# Binding a Strand Surface on a Bacterial Acetyltransferase

An isoleucine on a β-strand marks this site on bacterial [ribosomal protein bS18]-alanine N-acetyltransferase. With a nearby tryptophan and tyrosine, it forms a hydrophobic patch bordered by polar and charged residues. The binder is a helical miniprotein of 93 residues.

Target sequence: MASDVQIRLMDIPDIDGVLDVEHDSFPTPWTREAFYNEITKNQYAYYLVAVDGEKVIGYCGLWVIVDSSHITNIAVHSSMRREGIGEALLHGSMEMARMLGAERISLEVRVSNEPAQAMYRKFGFENGGIRKQYYTDNQEDALVMWVKL

Starting binder sequence: RLLFEIDKEFEKIARETGVEVDELEEEKEEFKKELKKYIEENEINEETKKSLNRFIMKQLVKALRALEIDVSAYAGLLINVANNLAEVVVEEQ

Backbone model:
């Protein structure tokens, strides 16, 4: 990981930078309004950003409900991939979930995304099922993965 | 109206989680009882809506656990259900 990268809670000023990562990473990106509502109105949401100086280079979304949690997205800007930033975001989100009392965490990942699946398995995630045609851009299945915290 | 909305949300939960509606019946009735008690014992308005939402969420999680349903896999569903029901409760006050 680059020496200046910090992981911290997302705030409203970060939204523009998060949108840049989102549009770089996903064919069906969330809107500005969706991110704004998520971080200001969803009491169960805990979003993290990876920042290099003042530039947002990645983000992770987390929902924590009672003692369960779910990662909504992890994204790293393509210019900064393979520098351990996705792992730092995942680690930070898992620590956040633990501090908030979660006993497990789950996520969805494209069945074709072998690098992400390998990263999740390194952190102890196991296969939990398939959601058919989950991704609307190409009708790809999602692999549900989970781990006890 | 609240009772109707609870029935609708539990039908949605059954559909999304793959359980039969009859399997949720006892949990739904317990949910109705606990929510009505909460409404009688607490101030309900826009300022208390977040606390109401958290109470609803605790009851939803309790219901799913009674049926051994993996709560984390349905976090988004439960957040939507809690939001909808909290809005209905506040609107009725």
């Amino acid at each position: 990981m680059a020496s200046d990268v910090q992981i911290r809670l997302m705030d409203i000023p970060d939204i523009d930078g998060v949108l840049d990562v989102e549009h770089d990473s996903f064919p069906t990106p969330w809107t500005r309004e969706a991110f704004y509502n998520e971080i200001t109105k969803n009491q169960y949401a805990y979003y993290l950003v990876a920042v290099d100086g003042e530039k947002v280079i990645g983000y992770c979304g987390l929902w924590v409900i009672v003692d369960s949690s779910h990662i909504t997205n992890i994204a790293v800007h393509s210019s900064m991939r393979r520098e351990g930033i996705g792992e730092a975001l995942l680690h930070g989100s898992m620590e956040m979930a633990r501090m908030l009392g979660a006993e497990r965490i789950s996520l969805e990942v494209r069945v074709s995304n072998e690098p992400a699946q390998a990263m999740y398995r390194k952190f102890g995630f196991e296969n939990g099922g398939i959601r058919k045609q989950y991704y609307t851009d190409n009708q790809e299945d999602a692999l549900v993965m989970w781990v006890k915290l | 109206r609240l009772l109707f909305e609870i029935d609708k949300e539990f039908e949605k939960i059954a559909r999304e989680t793959g359980v039969e509606v009859d399997e949720l019946e006892e949990e739904k009735e317990e949910f109705k009882k606990e929510l009505k008690k909460y409404i009688e014992e607490n101030e309900i308005n826009e300022e208390t809506k977040k606390s109401l939402n958290r109470f609803i969420m605790k009851q939803l999680v309790k219901a799913l656990r009674a049926l051994e349903i993996d709560v984390s896999a349905y976090a988004g569903l439960l957040i939507n259900v809690a939001n909808n029901l909290a809005e209905v409760v506040v609107e009725e006050q």

The structures here are predictions, and every binding outcome is computed from them rather than measured.

That isoleucine, the target's I65, meets M57 from binder helix 3 and V71, A75, L78 and I79 from helix 4. Each design is made from, and compared with, the best so far, called the working design.

## The polar edges

The first design combines N53→D in helix 3 with D70→T in the following loop, and is predicted to bind worse. D53 hydrogen-bonds to the target's Q43 and Y44 but gives up a backbone bond to Y44. T70 loses the salt bridge to target R104, a plausible cost since threonine is uncharged.

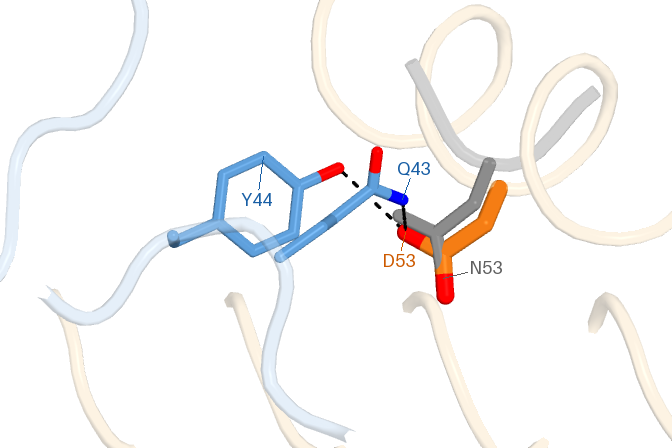
N53→D beside target Q43 and Y44, with the old side chain gray, the new one orange and target residues blue. Dashes in these pictures mark polar contacts in a single prediction; a bond that most other predictions lack is treated as absent in the text.

## Helix 4 and the target's strands

A75→Q with I79→L, both in helix 4, gives a large predicted loss. Originally A75 touches target I65, and I79 rests against target Y44, W63 and I65. The variant cannot be placed reliably, perhaps because a polar amide or altered branching suits this patch poorly.

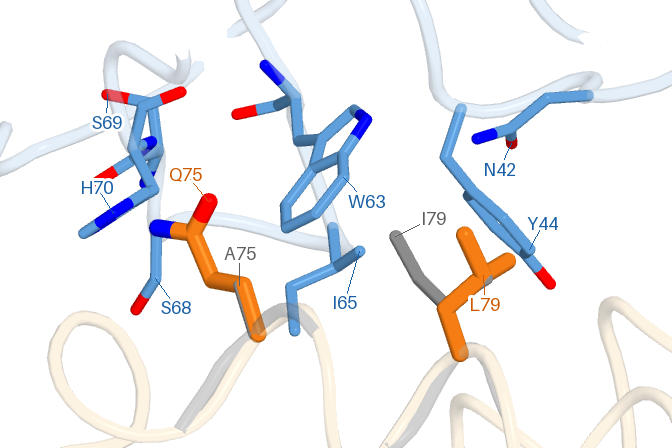
A75→Q and I79→L overlaid on the working design's pose, near target Y44, W63 and I65.

The aromatic set N53→F, R54→Y and I79→W is strongly disfavored by the calculation. It replaces helix 3 residues that hydrogen-bond to the target's Q43 and Y44, and enlarges a core side chain. No dependable pose emerges, so crowding is only a possible cause.

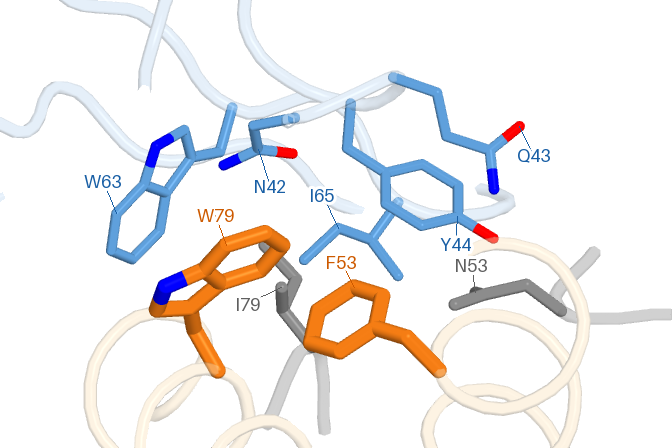
I79→W and N53→F with target Q43, Y44, W63 and I65.

E20→N in a loop, with S72→E and A75→K in helix 4, is predicted to weaken binding greatly. E20 has no steady contact to lose, whereas S72 makes backbone hydrogen bonds with target H70 and S106. The new placement is uncertain; charges so near the hydrophobic patch may be costly to bury.

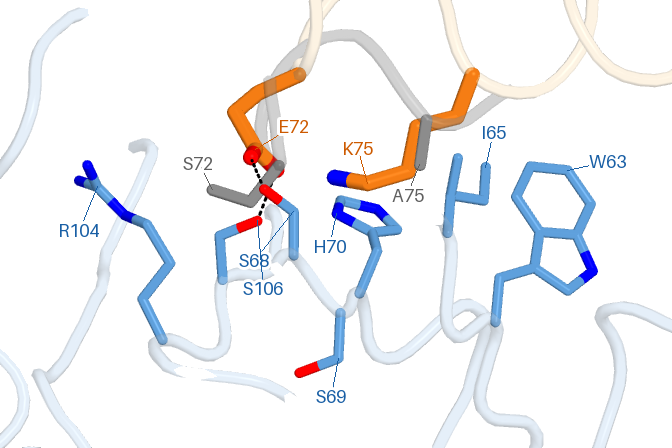
S72→E and A75→K near target I65, H70, R104 and S106.

At the same helix 4 positions, S72→A with A75→R brings a predicted loss. Arginine lies along the target's W63, I65 and H70 and hydrogen-bonds to H70 and S106. However, position 72 disengages, and the binder loses its salt bridge to target R104 and backbone bond to target R131. The new contacts apparently do not repay those lost.

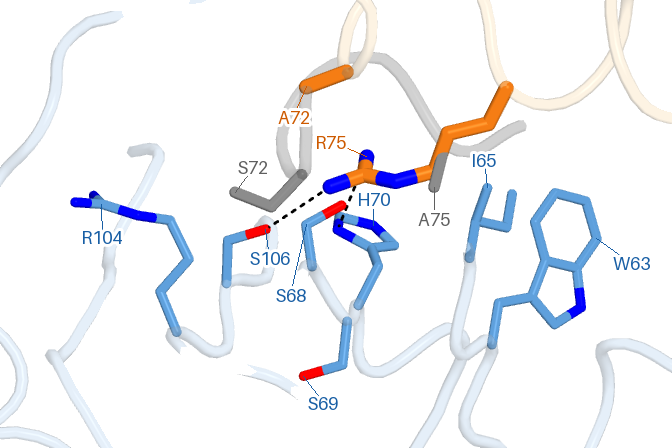
A75→R and S72→A with target W63, I65, H70 and S106.

T17→F in helix 1, with V71→I and A75→M in helix 4, is predicted to bind better. Where alanine reaches only target I65, methionine spreads over W63, I65, S68, S69 and H70. F17 makes no steady contact, I71 only grazes the target, and S72 loses its backbone bonds. The flexible, nonpolar methionine is therefore the likeliest contributor, though it is not tested alone. All three substitutions carry forward.

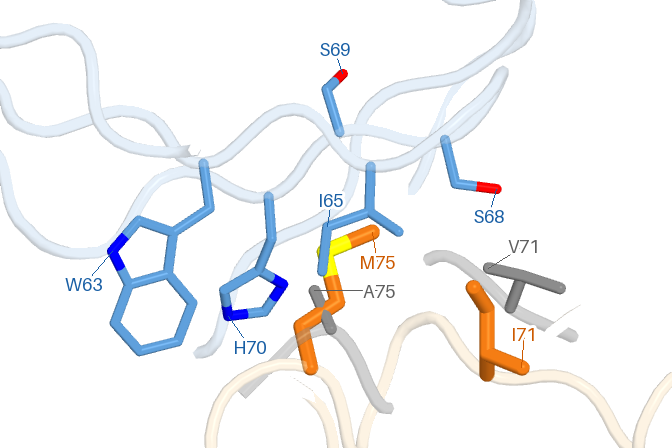
A75→M and V71→I with target W63, I65, S68, S69 and H70.

## Around the loop between helices 3 and 4

R65→K in helix 3 with D70→A in the loop is disfavored by the calculation. Lysine preserves the salt bridge to target D67 but lacks the hydrogen bond that arginine now makes to target S68. Alanine cannot pair with target R104. Either missing interaction could matter.

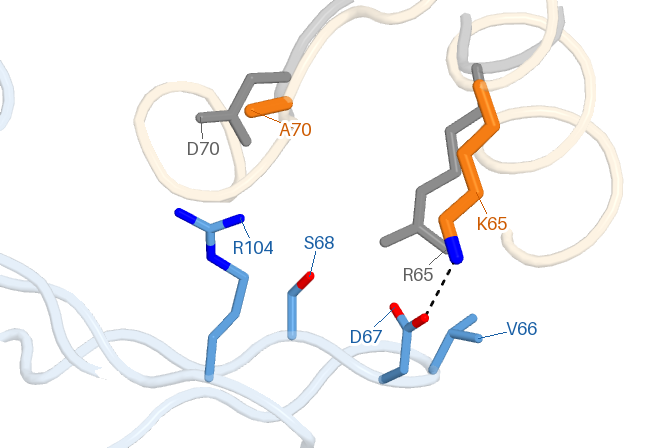
R65→K and D70→A near target D67, S68 and R104.

A73→Q and M75→V, early in helix 4, produce a large predicted loss. A73 has a backbone bond to target R131, and M75 covers the strand surface. The variant has no trustworthy pose; short, β-branched valine may lack the reach and suit the helix less well.

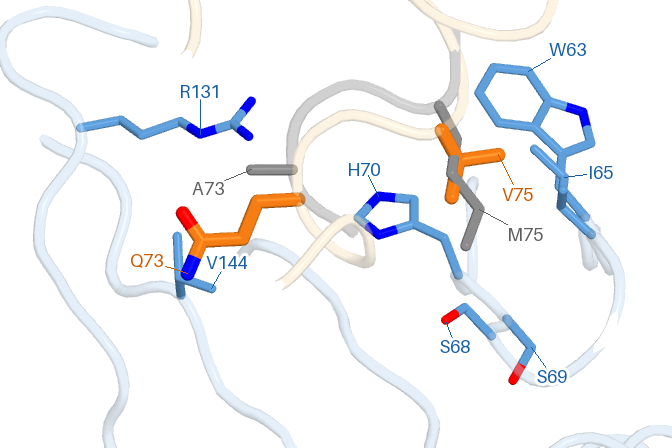
M75→V and A73→Q with target W63, I65, H70 and R131.

## The target's glutamine loop and the binder's scaffold

N53→D returns, now with N84→Y in helix 4, and the pair is favored by the calculation. D53 adds a hydrogen bond to target Q43 and this time keeps the backbone bond to Y44, while binder I79 gains contact with target N42. Position 84 has no steady contact before or after. Both substitutions join the working design. This suggests that the first design's loss comes from D70→T, although the backgrounds differ.

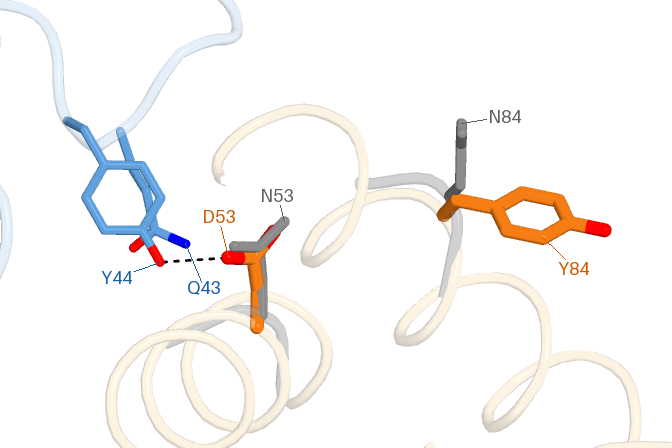
N53→D and N84→Y, with target Q43 and Y44.

F17→V in helix 1 and V21→S in helix 2 yield a predicted gain, and both are kept. Neither position steadily touches the target in either form, so the contacts do not explain the result.

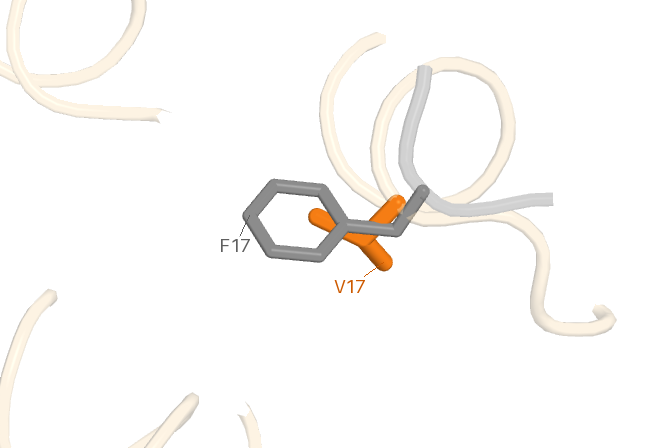
F17→V, with no target residue near enough to draw.

## The hydrophobic core and its rim

R54→F and K58→L in helix 3, with I79→Y, are predicted to bind far worse. In the working design R54 hydrogen-bonds to target Q43, K58 brushes target V66, and I79 sits in the core. The variant's position is unresolved, but phenylalanine cannot reproduce arginine's side-chain bond, and tyrosine may be too bulky.

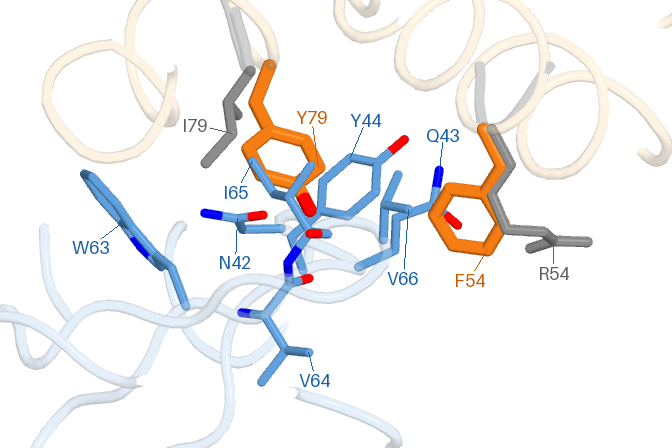
I79→Y and R54→F overlaid on the working design's pose, near target Q43, Y44, W63 and I65.

M57→L with R65→H, both in helix 3, is heavily disfavored by the calculation. M57 lies against target Y44 and I65, while R65 reaches target D67 and S68. No convincing complex results. Both replacements are shorter, and mostly neutral histidine is probably a poor salt-bridge partner.

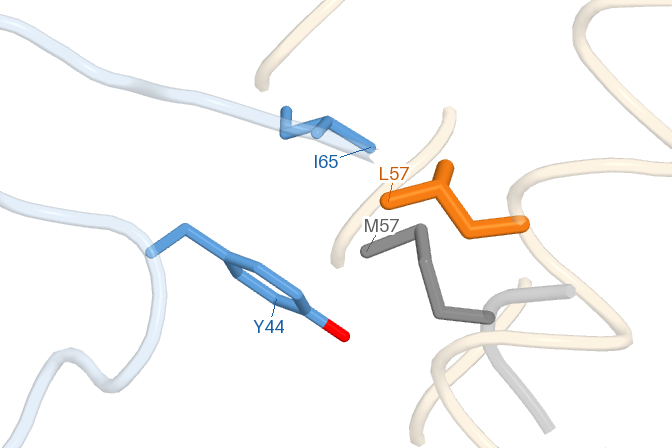
M57→L beside target Y44 and I65.

V61→D in helix 3, with M75→N and I79→E, is predicted to weaken binding sharply. The binder adopts a different pose, in which these positions no longer hold target V66 or the patch around W63 and I65. This fits the expense of stripping water from polar groups to press them against nonpolar ones.

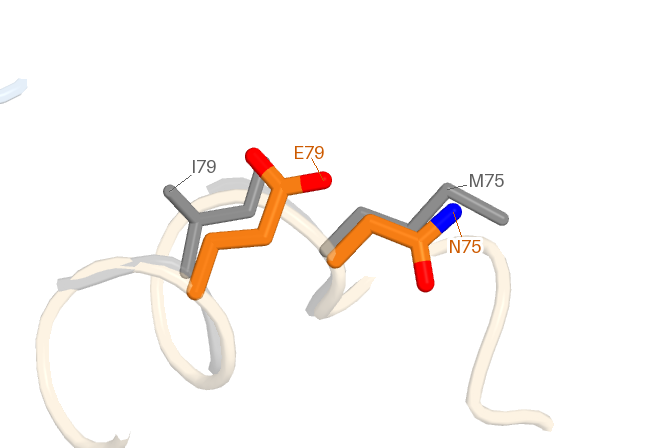
M75→N and I79→E with the working design overlaid on the variant's pose and no target residues drawn.

M57→Y with M75→W gives a large predicted loss. Both methionines touch target I65, from neighboring helices, and the aromatic variant finds no reliable placement. Rigid rings may be unable to follow a surface that a flexible chain can.

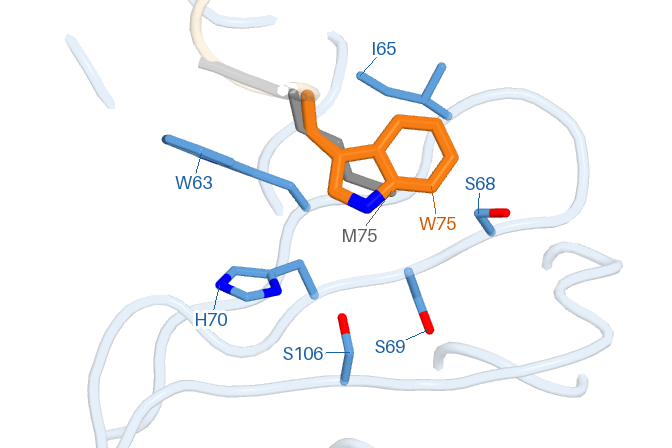
M75→W overlaid on the working design's pose, near target W63, I65 and H70.

In helix 4, I71→L with I79→W is predicted to bind much worse. I71 by now rests against target I65 and S68, but the variant's contacts are uncertain. Tryptophan at 79 again accompanies a large loss, suggesting limited room there.

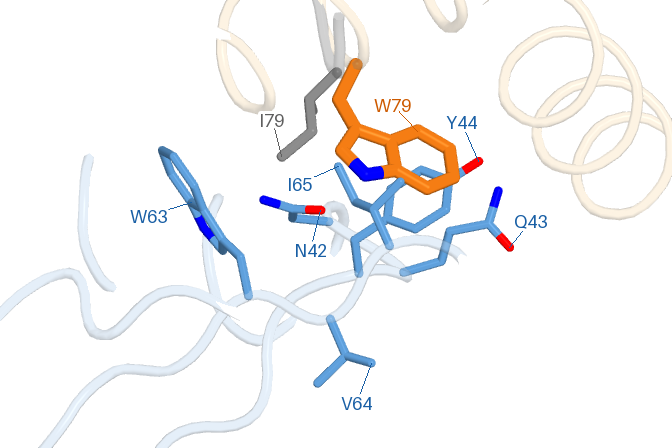
I79→W overlaid on the working design's pose, near target N42, Y44, W63 and I65.

V61→M with D70→E is strongly disfavored by the calculation. M61 keeps contact with target V66 and adds I65, but E70 loses the salt bridge to target R104 despite retaining its charge. Binder D53 also loses its backbone bond to target Y44, and I71 leaves target S68. The longer side chains may disturb the fit.

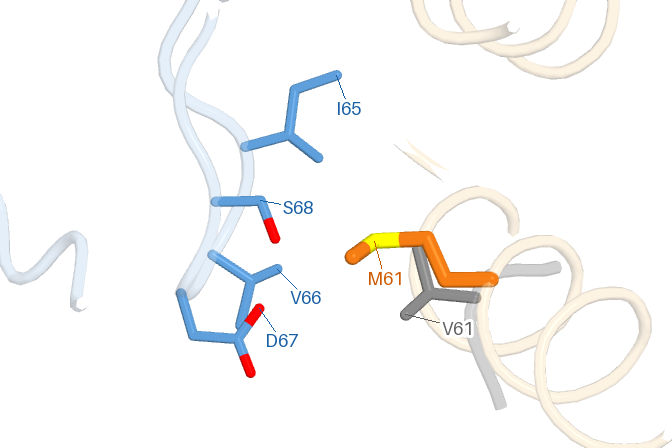
V61→M near target I65, V66, D67 and S68.

A63→V and R65→D in helix 3 bring a steep predicted loss. Binder position 63 has no steady contact either way. Aspartate at 65 forfeits the bonds to target D67 and S68, and may be repelled by D67.

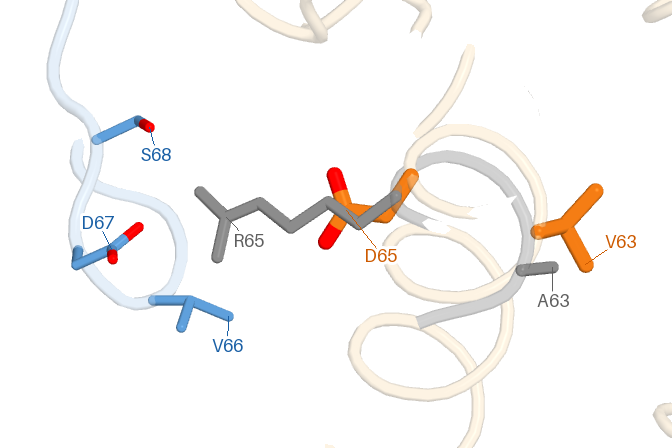
R65→D and A63→V with target V66, D67 and S68.

R54→I, together with G76→Q and I79→Y in helix 4, is predicted to weaken binding greatly. I54 still touches target Q43 without the hydrogen bond, and binder K50 loses its backbone bond to that residue. Q76 meets target W63 more fully than glycine does, while Y79 keeps target N42, Y44 and W63 but loses I65. Both rim and core may contribute to the loss.

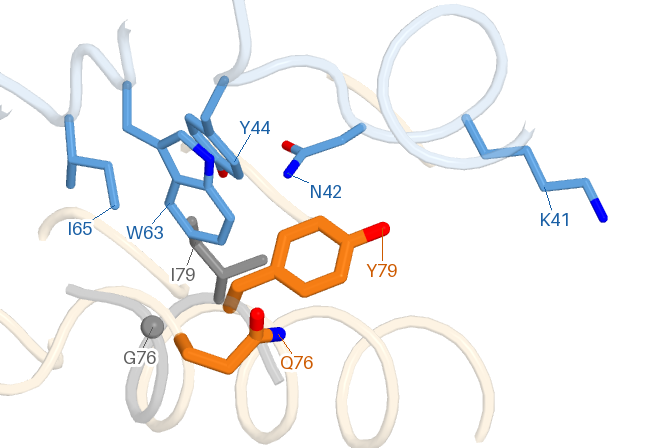
I79→Y and G76→Q near target N42, Y44, W63 and I65.

## The whole interface

The best design carries T17→V, V21→S, N53→D, V71→I, A75→M and N84→Y. It has a confidently modelled interface and is predicted to bind far better than the start.

Final binder sequence: RLLFEIDKEFEKIAREVGVESDELEEEKEEFKKELKKYIEENEINEETKKSLDRFIMKQLVKALRALEIDISAYMGLLINVANYLAEVVVEEQ

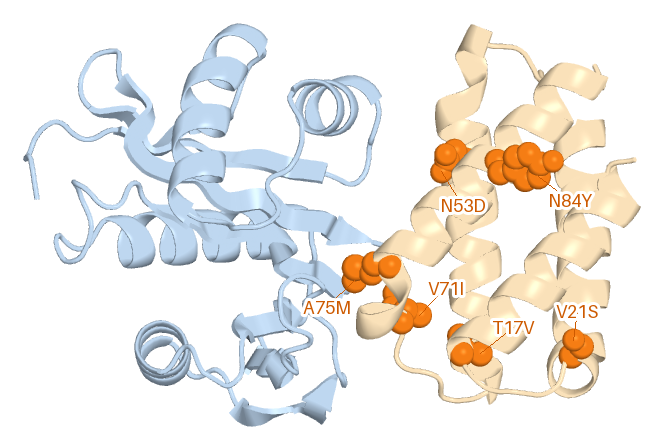
The final complex, with the target pale blue, the binder pale orange and side chains that differ from the start as orange spheres.

Because substitutions always come in groups, preferences at single positions are inferences. The predictions favor medium-sized nonpolar side chains around the target's Y44, W63, I65 and V66: flexible methionines at binder positions 57 and 75, isoleucines at 71 and 79, and valine at 61. At the rim, they favor binder K50, D53 and R54 hydrogen-bonding to the target's Q43–Y44 loop, arginine at 65 facing target D67, and aspartate at 70 facing target R104.

They disfavor designs that put aromatic rings at binder positions 57, 75 or 79, bring polar or charged groups into the core, or remove either salt bridge. Even conservative exchanges, such as leucine at 79 or glutamate at 70, appear in designs with large predicted losses, so this target seems to want the proper length and shape as well as the proper chemistry.